# Editing an antibody against a DUF4258 domain-containing protein

The surface that the binder covered on this DUF4258 domain-containing protein centred on a short glycine-valine-glycine loop between two helical stretches. Glycine has no side chain, so a loop like this leaves much of its backbone within reach. Charged side chains and a few hydrophobic ones surrounded it, some contributed by neighbouring strands.

Target sequence: MELLLSKHALEQARERGVGINEIKETVQKGAKNLQSKEEGKIVSLYRHIKVIFKKLKNKYFVISVMIRREQNGK

Starting antibody Fv: VH: EVQLQQSGAELVKPGSSVKISCKTSGDTFTDHHINWVKQSHGKSLEWIGNIYPKSGFTRYNQKFKGKATLTVDKSSSTAYIQLNSLTSEDSAVYYCARMSVAGPVGEVYYFDYWGQGTTLTVSS VL: DIVMTQSPASLSASVGDTVTITCRASEFISNLLTWYQQKQGGSPQLLVYAASKLGDAVPSRFSGSGSGTQFSLKINRLQPEDFGTYYCQHTHSPPYAFGGGTKLEIK

Folding the sequences together gives this model.
């Protein structure tokens, strides 16, 4: 599985201390919901991590990375 | 050169609270997570949690939720750990450590600089 | 949680020896493993990150290897300043667990 992170997603991951392997696990193993059919956005939830991504031909494009059920570190 | 300077040793009674400081110098404080590590009996190392100074974002080892609170003061480049409801089990050396990233997409985290440690003794 | 099992717990060796310390992860952690050295009375110090990359100013007699779940730290031509305790740590996902340590003692 190959991931591409948007600049925004990379900044969010670094800010939250979320590693690339946590993102990969979330995309692969998380409970998935279609956020927008027209935009092809998929929300995946795994443990404490929420990832929003799009499915490309042979890659996954990560748009957003967040920590679930928590304020964003505040 | 990067340095992390911790506050001095603490001797406290059970049931009290303590706040340990970690002052960073020699680099940009807001660019690196500060991690806290407990070392019991001079051997076992346990990760407590970390904080990103720029945003105040925290992640905790679930074992230490409710025991430890991590904060920062950006104006003084200082990170803090507060430990509450102290017992003899909390007696340990506490370290702060700076987290750095490596790899093509910043996927490898590791602790590149450590404070000198703060000995906490909880004595009845 | 990912558990790091480090062996041996202690090791006696002479100056000039070659020693190997191992660390095993309970789950796949790719190369997200770091080795630290703690000399008596000191704090942990970075030796190796990303399983095999040496930290700044770390002598080349140290080498790390492994991937996945099995990792090793090798110290060639052991020097007096190498005695102390060695720890592995993963950073795959929190909690960022450490191994139990290997105390390297002079014989």
């Amino acid at each position: 599985m190959e991931l591409l992170l948007s600049k925004h997603a990379l900044e969010q991951a670094r800010e939250r201390g979320v590693g690339i392997n946590e993102i990969k696990e979330t995309v692969q193993k998380g409970a998935k919901n279609l956020q927008s059919k027209e935009e092809g956005k998929i929300v995946s939830l795994y443990r404490h991590i929420k990832v929003i991504f799009k499915k490309l031909k042979n890659k996954y494009f990560v748009i957003s990375v967040m920590i679930r059920r928590e304020q964003n570190g505040k | 050169e990067v340095q992390l300077q911790q506050s001095g040793a603490e001797l406290v009674k059970p049931g009290s609270s303590v706040k340990i400081s970690c002052k960073t110098s020699g680099d940009t404080f807001t660019d690196h997570h500060i991690n806290w590590v407990k070392q019991s009996h001079g051997k076992s190392l346990e990760w407590i949690g970390n904080i990103y100074p720029k945003s105040g974002f925290t992640r905790y080892n679930q074992k230490f939720k409710g025991k430890a609170t991590l904060t920062v003061d950006k104006s003084s480049s200082t990170a803090y750990i507060q430990l509450n409801s102290l017992t003899s089990e909390d007696s340990a050396v506490y370290y702060c450590a700076r987290m750095s990233v490596a790899g093509p997409v910043g996927e490898v985290y590791y602790f590149d600089y450590w404070g000198q440690g703060t000995t906490l003794t909880v004595s009845s | 949680d990912i558990v790091m099992t480090q062996s041996p717990a202690s090791l006696s060796a002479s100056v000039g020896d070659t020693v190997t310390i191992t660390c095993r992860a309970s789950e796949f952690i790719s190369n997200l493993l770091t080795w630290y050295q703690q000399k008596q009375g000191g704090s942990p110090q970075l030796l190796v990150y990303a399983a095999s990359k040496l930290g700044d100013a770390v002598p080349s007699r140290f080498s790390g290897s492994g991937s996945g779940t099995q990792f090793s730290l090798k110290i060639n031509r052991l020097q007096p300043e190498d005695f102390g305790t060695y720890y592995c740590q993963h950073t795959h996902s929190p909690p960022y667990a450490f191994g139990g340590g290997t105390k390297l003692e002079i014989k």

The central loop was G17, V18 and G19, with L10, R14, E15 and R16 in the helix before it and I20, N21, E22 and E25 in the helix after. Target residues carry no prefix here, while H: and L: mark the binder's heavy and light chains, each numbered sequentially rather than by an antibody scheme.

All structures, and all verdicts on whether an edit helped or hurt binding, were computed rather than measured. A script made each candidate by editing the incumbent, the best design so far. The first incumbent was the starting Fv, which could not be placed reliably on the target.

1. The first candidate combined H:F57P in CDR-H2 with L:P94R in CDR-L3. Neither old residue had known partners, since the starting pose was uncertain. Predicted affinity decreased, and the edits were dropped. The candidate had no dependable pose either, so contacts could not explain the result. Adding a proline to one loop and removing one from another may have changed the shapes of both.

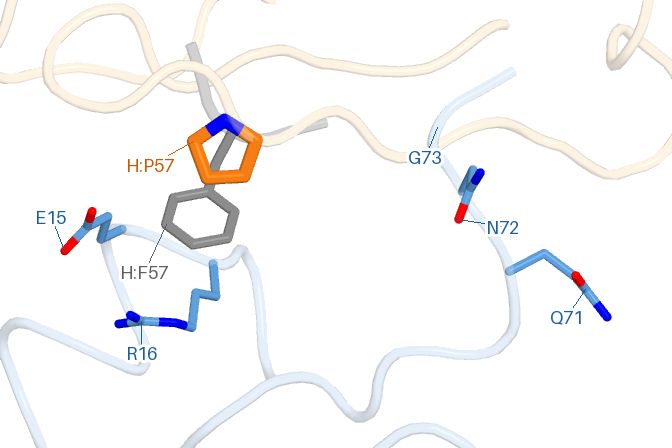
H:F57P near target E15, R16 and Q71, with the old side chain in gray, the new one in orange and the target's residues in blue. Only one of the repeated predictions is pictured each time, with dashes for its possible hydrogen bonds; the description keeps to bonds found in a majority of the models.

2. H:G56D put an acid in place of a flexible CDR-H2 glycine, while H:Y109R exchanged a CDR-H3 aromatic ring for a long, positive side chain. What the original residues touched was unknown. The pair was predicted to bind more weakly than the starting design. Its placement remained unresolved, and this comparison could not divide the blame between the edits.

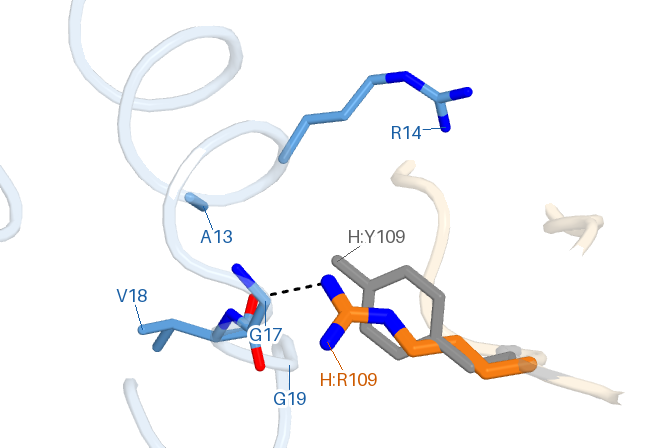
H:Y109R with target A13, R14 and the G17 to G19 loop.

3. Next, H:Y109R was made alone, again with no established contacts for the tyrosine. The predicted effect was negative, leaving the starting design in place. No reliable interface emerged, but the arginine was evidently unfavourable even without the edit at H:G56. One possible reading is that this part of CDR-H3 suited a ring better than a flexible, charged chain.

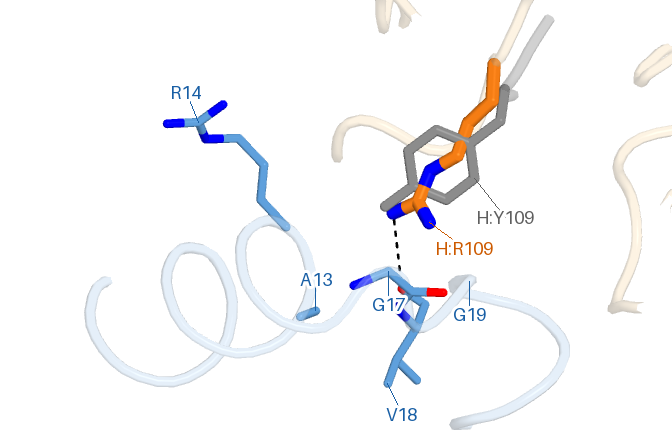
The H:Y109R edit beside target R14, G17, V18 and G19.

4. H:R59S in CDR-H2 and L:H92S in CDR-L3 shortened two polar side chains, neither with assignable partners, to serine. This candidate was predicted to bind worse and was set aside. Serine can form hydrogen bonds, but it lacks the reach and charge of arginine and the flat face of histidine. Without a trustworthy pose, it was unclear which loss mattered.

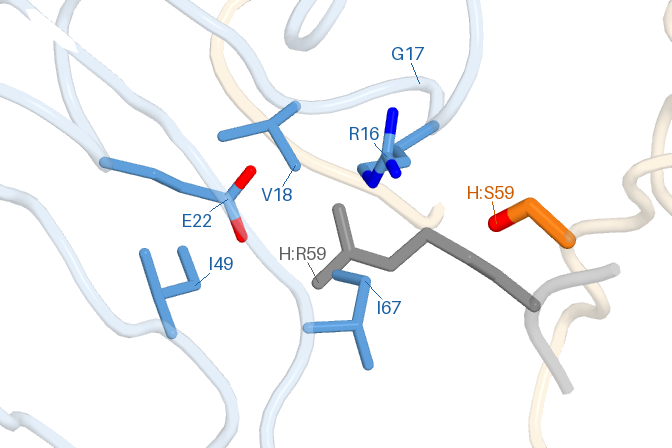
H:R59S among target R16, G17, E22 and I67.

5. H:H33N replaced a CDR-H1 histidine with a smaller amide, and H:G56R added bulk and positive charge to CDR-H2. The old residues had no defined contacts. Together the edits were expected to reduce affinity, so neither was kept, and the pose was too uncertain to say why. Both replacements of H:G56 had now appeared in weaker candidates, though neither had been tested alone.

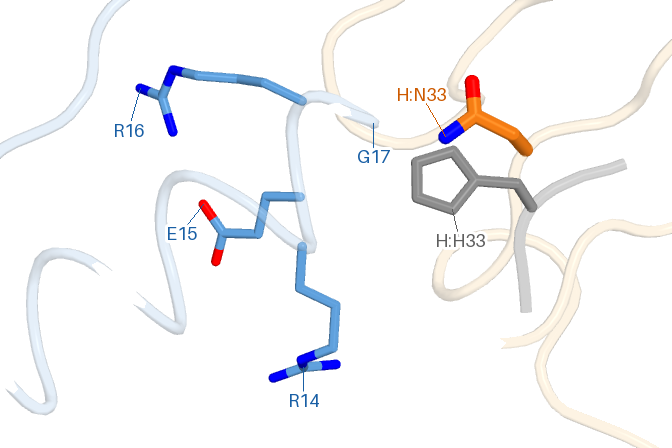
H:H33N next to target R14, E15, R16 and G17.

6. The same histidine became an acid in H:H33E, alongside H:F57N, which traded a hydrophobic ring for a small polar group. Here too, the original partners were unknown. Predicted affinity fell, and the starting design remained the incumbent. The model again settled on no convincing arrangement, leaving the cause open.

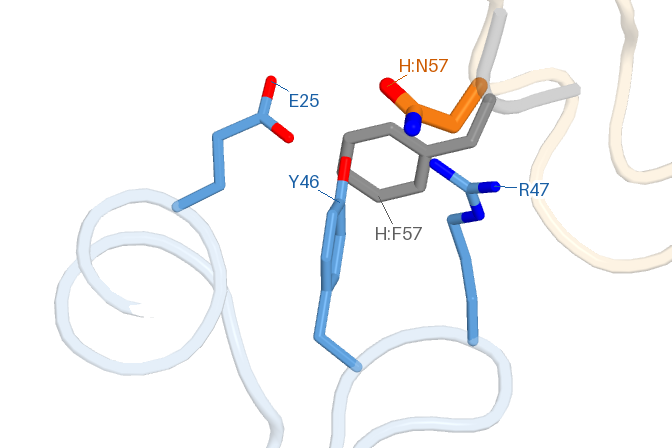
H:F57N with target E25, Y46 and R47, the old binder laid onto the new pose.

7. H:Y109F removed the hydroxyl from the CDR-H3 tyrosine, and L:P94T replaced a CDR-L3 proline with threonine. Neither old residue had a known place on the target. The candidate was predicted to bind more tightly and became the incumbent. It also had a credible pose, in which H:F109 lay against G17, V18 and G19 and the backbone of L:T94 hydrogen-bonded to E22. A plain phenyl ring plausibly suited the flat, glycine-rich loop, with no hydroxyl to bury. Replacing proline also frees a backbone NH, a natural partner for glutamate. Either edit, or both, could have produced the gain.

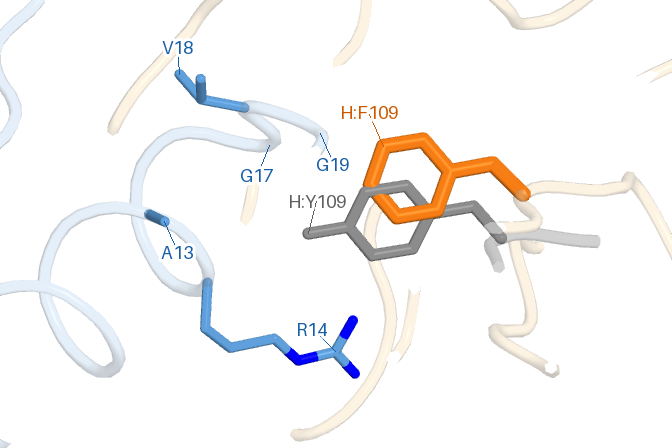
H:Y109F alongside target R14, G17, V18 and G19.

8. L:L32P introduced proline into CDR-L1, where the leucine had rested against N21. Predicted affinity increased greatly, and the edit was carried forward. The proline itself only grazed N21, but new contacts appeared on the other chain: H:V105 packed against L10, and H:G106 formed a backbone-to-backbone hydrogen bond with I20. The benefit therefore seemed indirect. A compact, rigid residue here may have let CDR-H3 settle more closely onto the target.

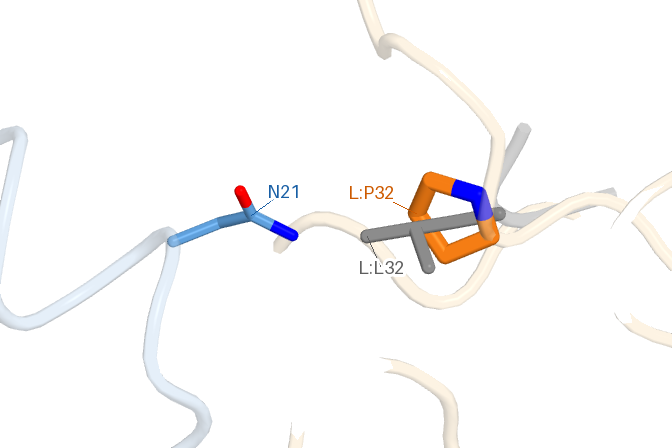
L:L32P and target N21.

9. H:F57L changed the ring that leaned on E15 and R16, while L:Y96N shortened a CDR-L3 tyrosine that hydrogen-bonded to the backbone of G17. The pair was predicted to bind much more weakly and was discarded. The antibody could no longer be positioned with confidence. Asparagine may have been too short to reach G17, and leucine may have covered the helix less well, but the two effects could not be separated.

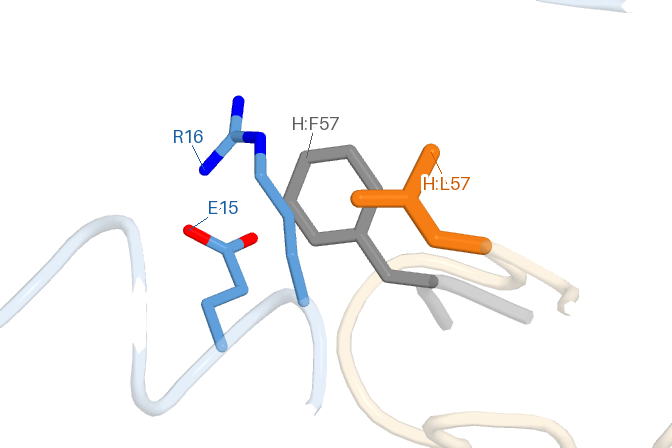
H:F57L beside target E15 and R16.

10. L:S93G, made alone, removed a small CDR-L3 side chain that sat against E22. The predicted effect was strongly negative, so the serine stayed. Glycine made only marginal contact with E22, and the hydrogen bonds from L:Y96 to G17 and from H:G106 to I20 disappeared. Losses so far from the edit suggested that serine helped hold CDR-L3 in a shape on which the wider interface depended. Glycine's extra backbone freedom could have loosened that shape.

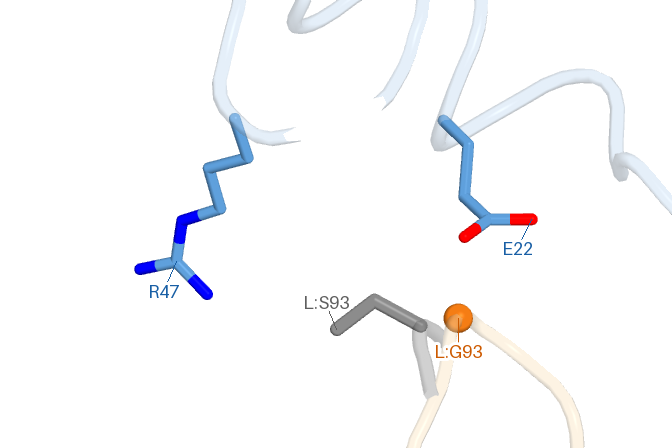
L:S93G with target E22 and R47.

11. H:F57V put a small branched side chain in place of the ring on E15 and R16, and L:P32T replaced the proline that brushed N21. This candidate was predicted to bind worse, and the incumbent stood. Locally little changed, as valine still met E15 and R16 and threonine still skimmed N21. Farther away, the backbone of H:E107 gained a hydrogen bond to N21, while the framework residue H:K65 lost its salt bridge with E70. The antibody may have shifted on the target, through reduced bulk at one position or reduced rigidity at the other.

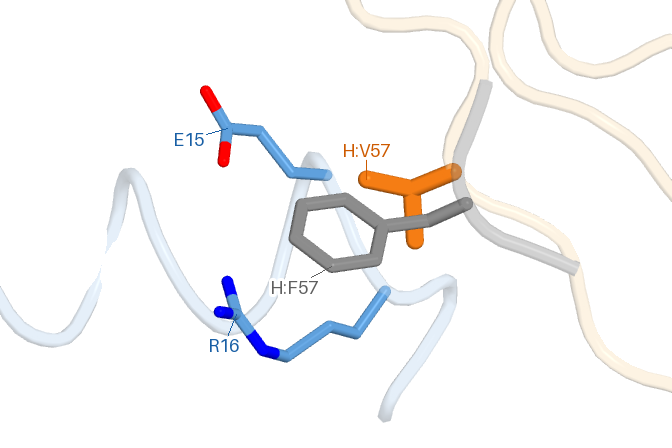
H:F57V near target E15 and R16.

12. H:V105L lengthened a CDR-H3 side chain that touched L10 and I20. With it came L:H92Y, at a histidine that packed against N21 and E25 and hydrogen-bonded to E25. The edits were expected to enhance affinity, and both entered the incumbent. H:L105 gave up L10 but stayed against I20 and added a backbone-to-backbone hydrogen bond with it. L:Y92 kept the N21 contact and lost those with E25. Firmer backbone pairing at I20 may have outweighed the losses, although neither edit was tested separately.

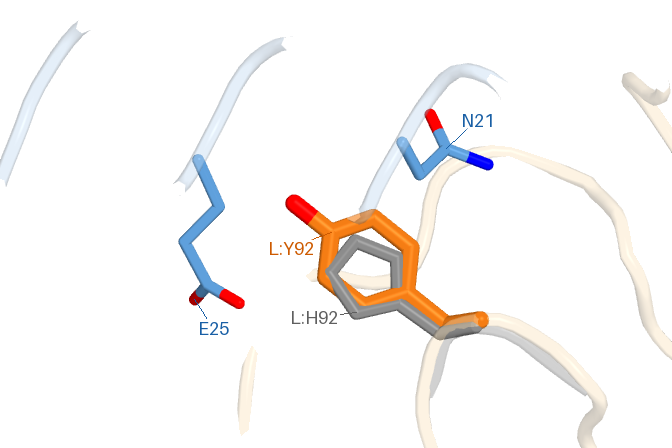
L:H92Y next to target N21 and E25.

13. H:V101A trimmed a CDR-H3 valine that only just reached R14, and L:S93A took the hydroxyl off the serine lying against E22. Predicted affinity decreased sharply, and neither edit was retained. H:A101 had no consistent target contact, while L:A93 still met E22. Both H:L105 and H:G106 lost their backbone hydrogen bonds with I20. The resemblance to L:S93G suggested a structural role for the serine hydroxyl, but the valine could equally have been supporting CDR-H3.

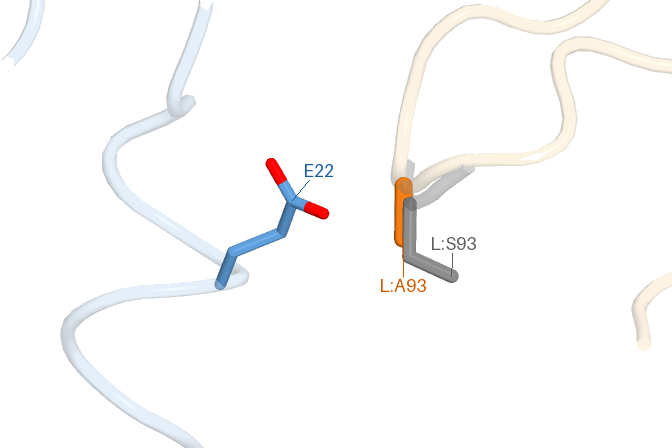
L:S93A beside target E22.

14. H:Y52W enlarged a CDR-H2 ring that rested on E15, and H:F109N put a small amide in place of the ring covering G17, V18 and G19. The candidate was predicted to bind far worse and was rejected. It had no reliable pose from which to read new contacts. Losing the flat cover over the loop was a plausible cause, consistent with the earlier H:Y109R result, though tryptophan might also have crowded the helix.

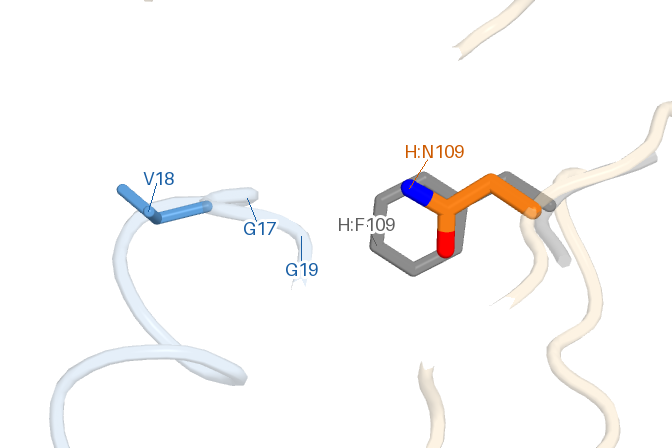
H:F109N with target G17, V18 and G19.

15. H:S55K placed a lysine where a CDR-H2 serine had lightly touched E15. H:R59F replaced an arginine that hydrogen-bonded to the G17 backbone, formed a salt bridge with E22 and lay against I67. The edits were expected to reduce affinity substantially, and the incumbent was kept. The pose became uncertain. Phenylalanine can supply neither the charge nor the hydrogen bonds of arginine, which offered a likely explanation, but a penalty from the lysine could not be excluded.

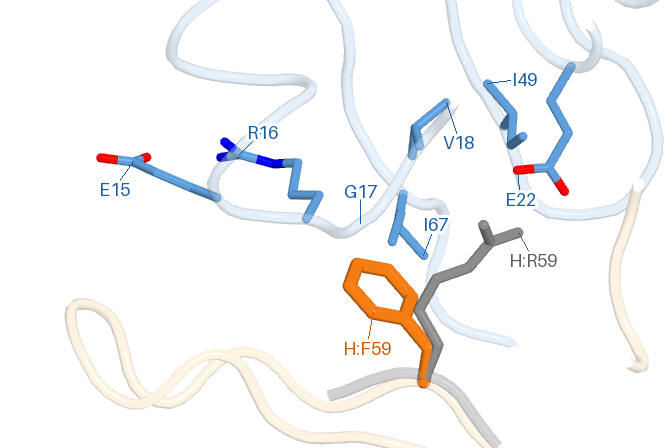
H:R59F among target G17, E22, I49 and I67, the variant laid onto the earlier design's pose.

The best design overall was candidate 12, which carried H:V105L, H:Y109F, L:L32P, L:H92Y and L:P94T. It was predicted to bind far more tightly than the starting Fv, and its interface was modelled with confidence.

Final sequence: VH: EVQLQQSGAELVKPGSSVKISCKTSGDTFTDHHINWVKQSHGKSLEWIGNIYPKSGFTRYNQKFKGKATLTVDKSSSTAYIQLNSLTSEDSAVYYCARMSVAGPLGEVFYFDYWGQGTTLTVSS VL: DIVMTQSPASLSASVGDTVTITCRASEFISNPLTWYQQKQGGSPQLLVYAASKLGDAVPSRFSGSGSGTQFSLKINRLQPEDFGTYYCQHTYSTPYAFGGGTKLEIK

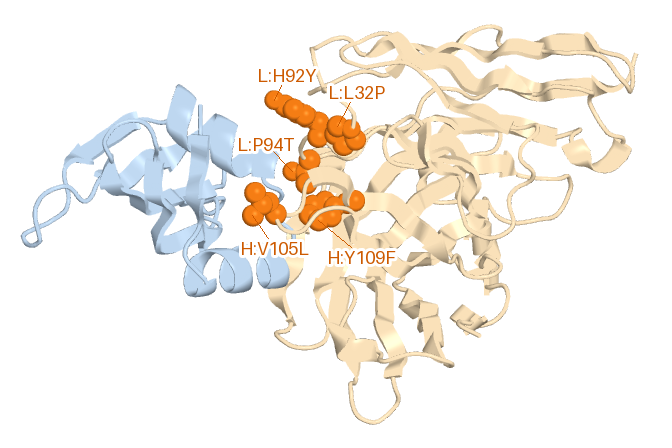
The whole final complex, with the target in pale blue, the binder in pale orange and the side chains that differ from the start as orange spheres.

The predictions favoured a binder that covered the G17 to G19 loop and satisfied the exposed backbone in and around it. H:F109 supplied a nonpolar ring over the loop. The polar side chains of H:H33, H:R59 and L:Y96 hydrogen-bonded to the backbone of G17, with H:H33 also reaching that of E15. Just past the loop, H:L105 and H:G106 paired backbone to backbone with I20, while the leucine and H:E107 packed against it.

Around that centre, the favoured design met E22 with the positive charge of H:R59, the backbone of L:T94 and the small side chain of L:S93. Aromatic residues lay on the flanking helices: H:Y52 on E15, H:F57 on E15 and R16, and L:Y92 on N21. The backbone of H:D31 bonded to R14, and H:K65 paired with E70. Proline at L:32 gave a large predicted gain with hardly any contact of its own, suggesting that loop shape mattered alongside direct contact.

The changes most clearly disfavoured were glycine at L:93 and arginine at H:109, each tested alone, the latter without a reliable pose. Paired edits gave less certain warnings against alanine at L:93, asparagine at H:109, and replacing H:H33, H:F57, H:R59 or L:Y96. Overall, the predictions favoured keeping a flat hydrophobic ring on the central loop, hydrogen-bond donors long enough to reach G17, and the residues that appeared to hold CDR-H3 against I20.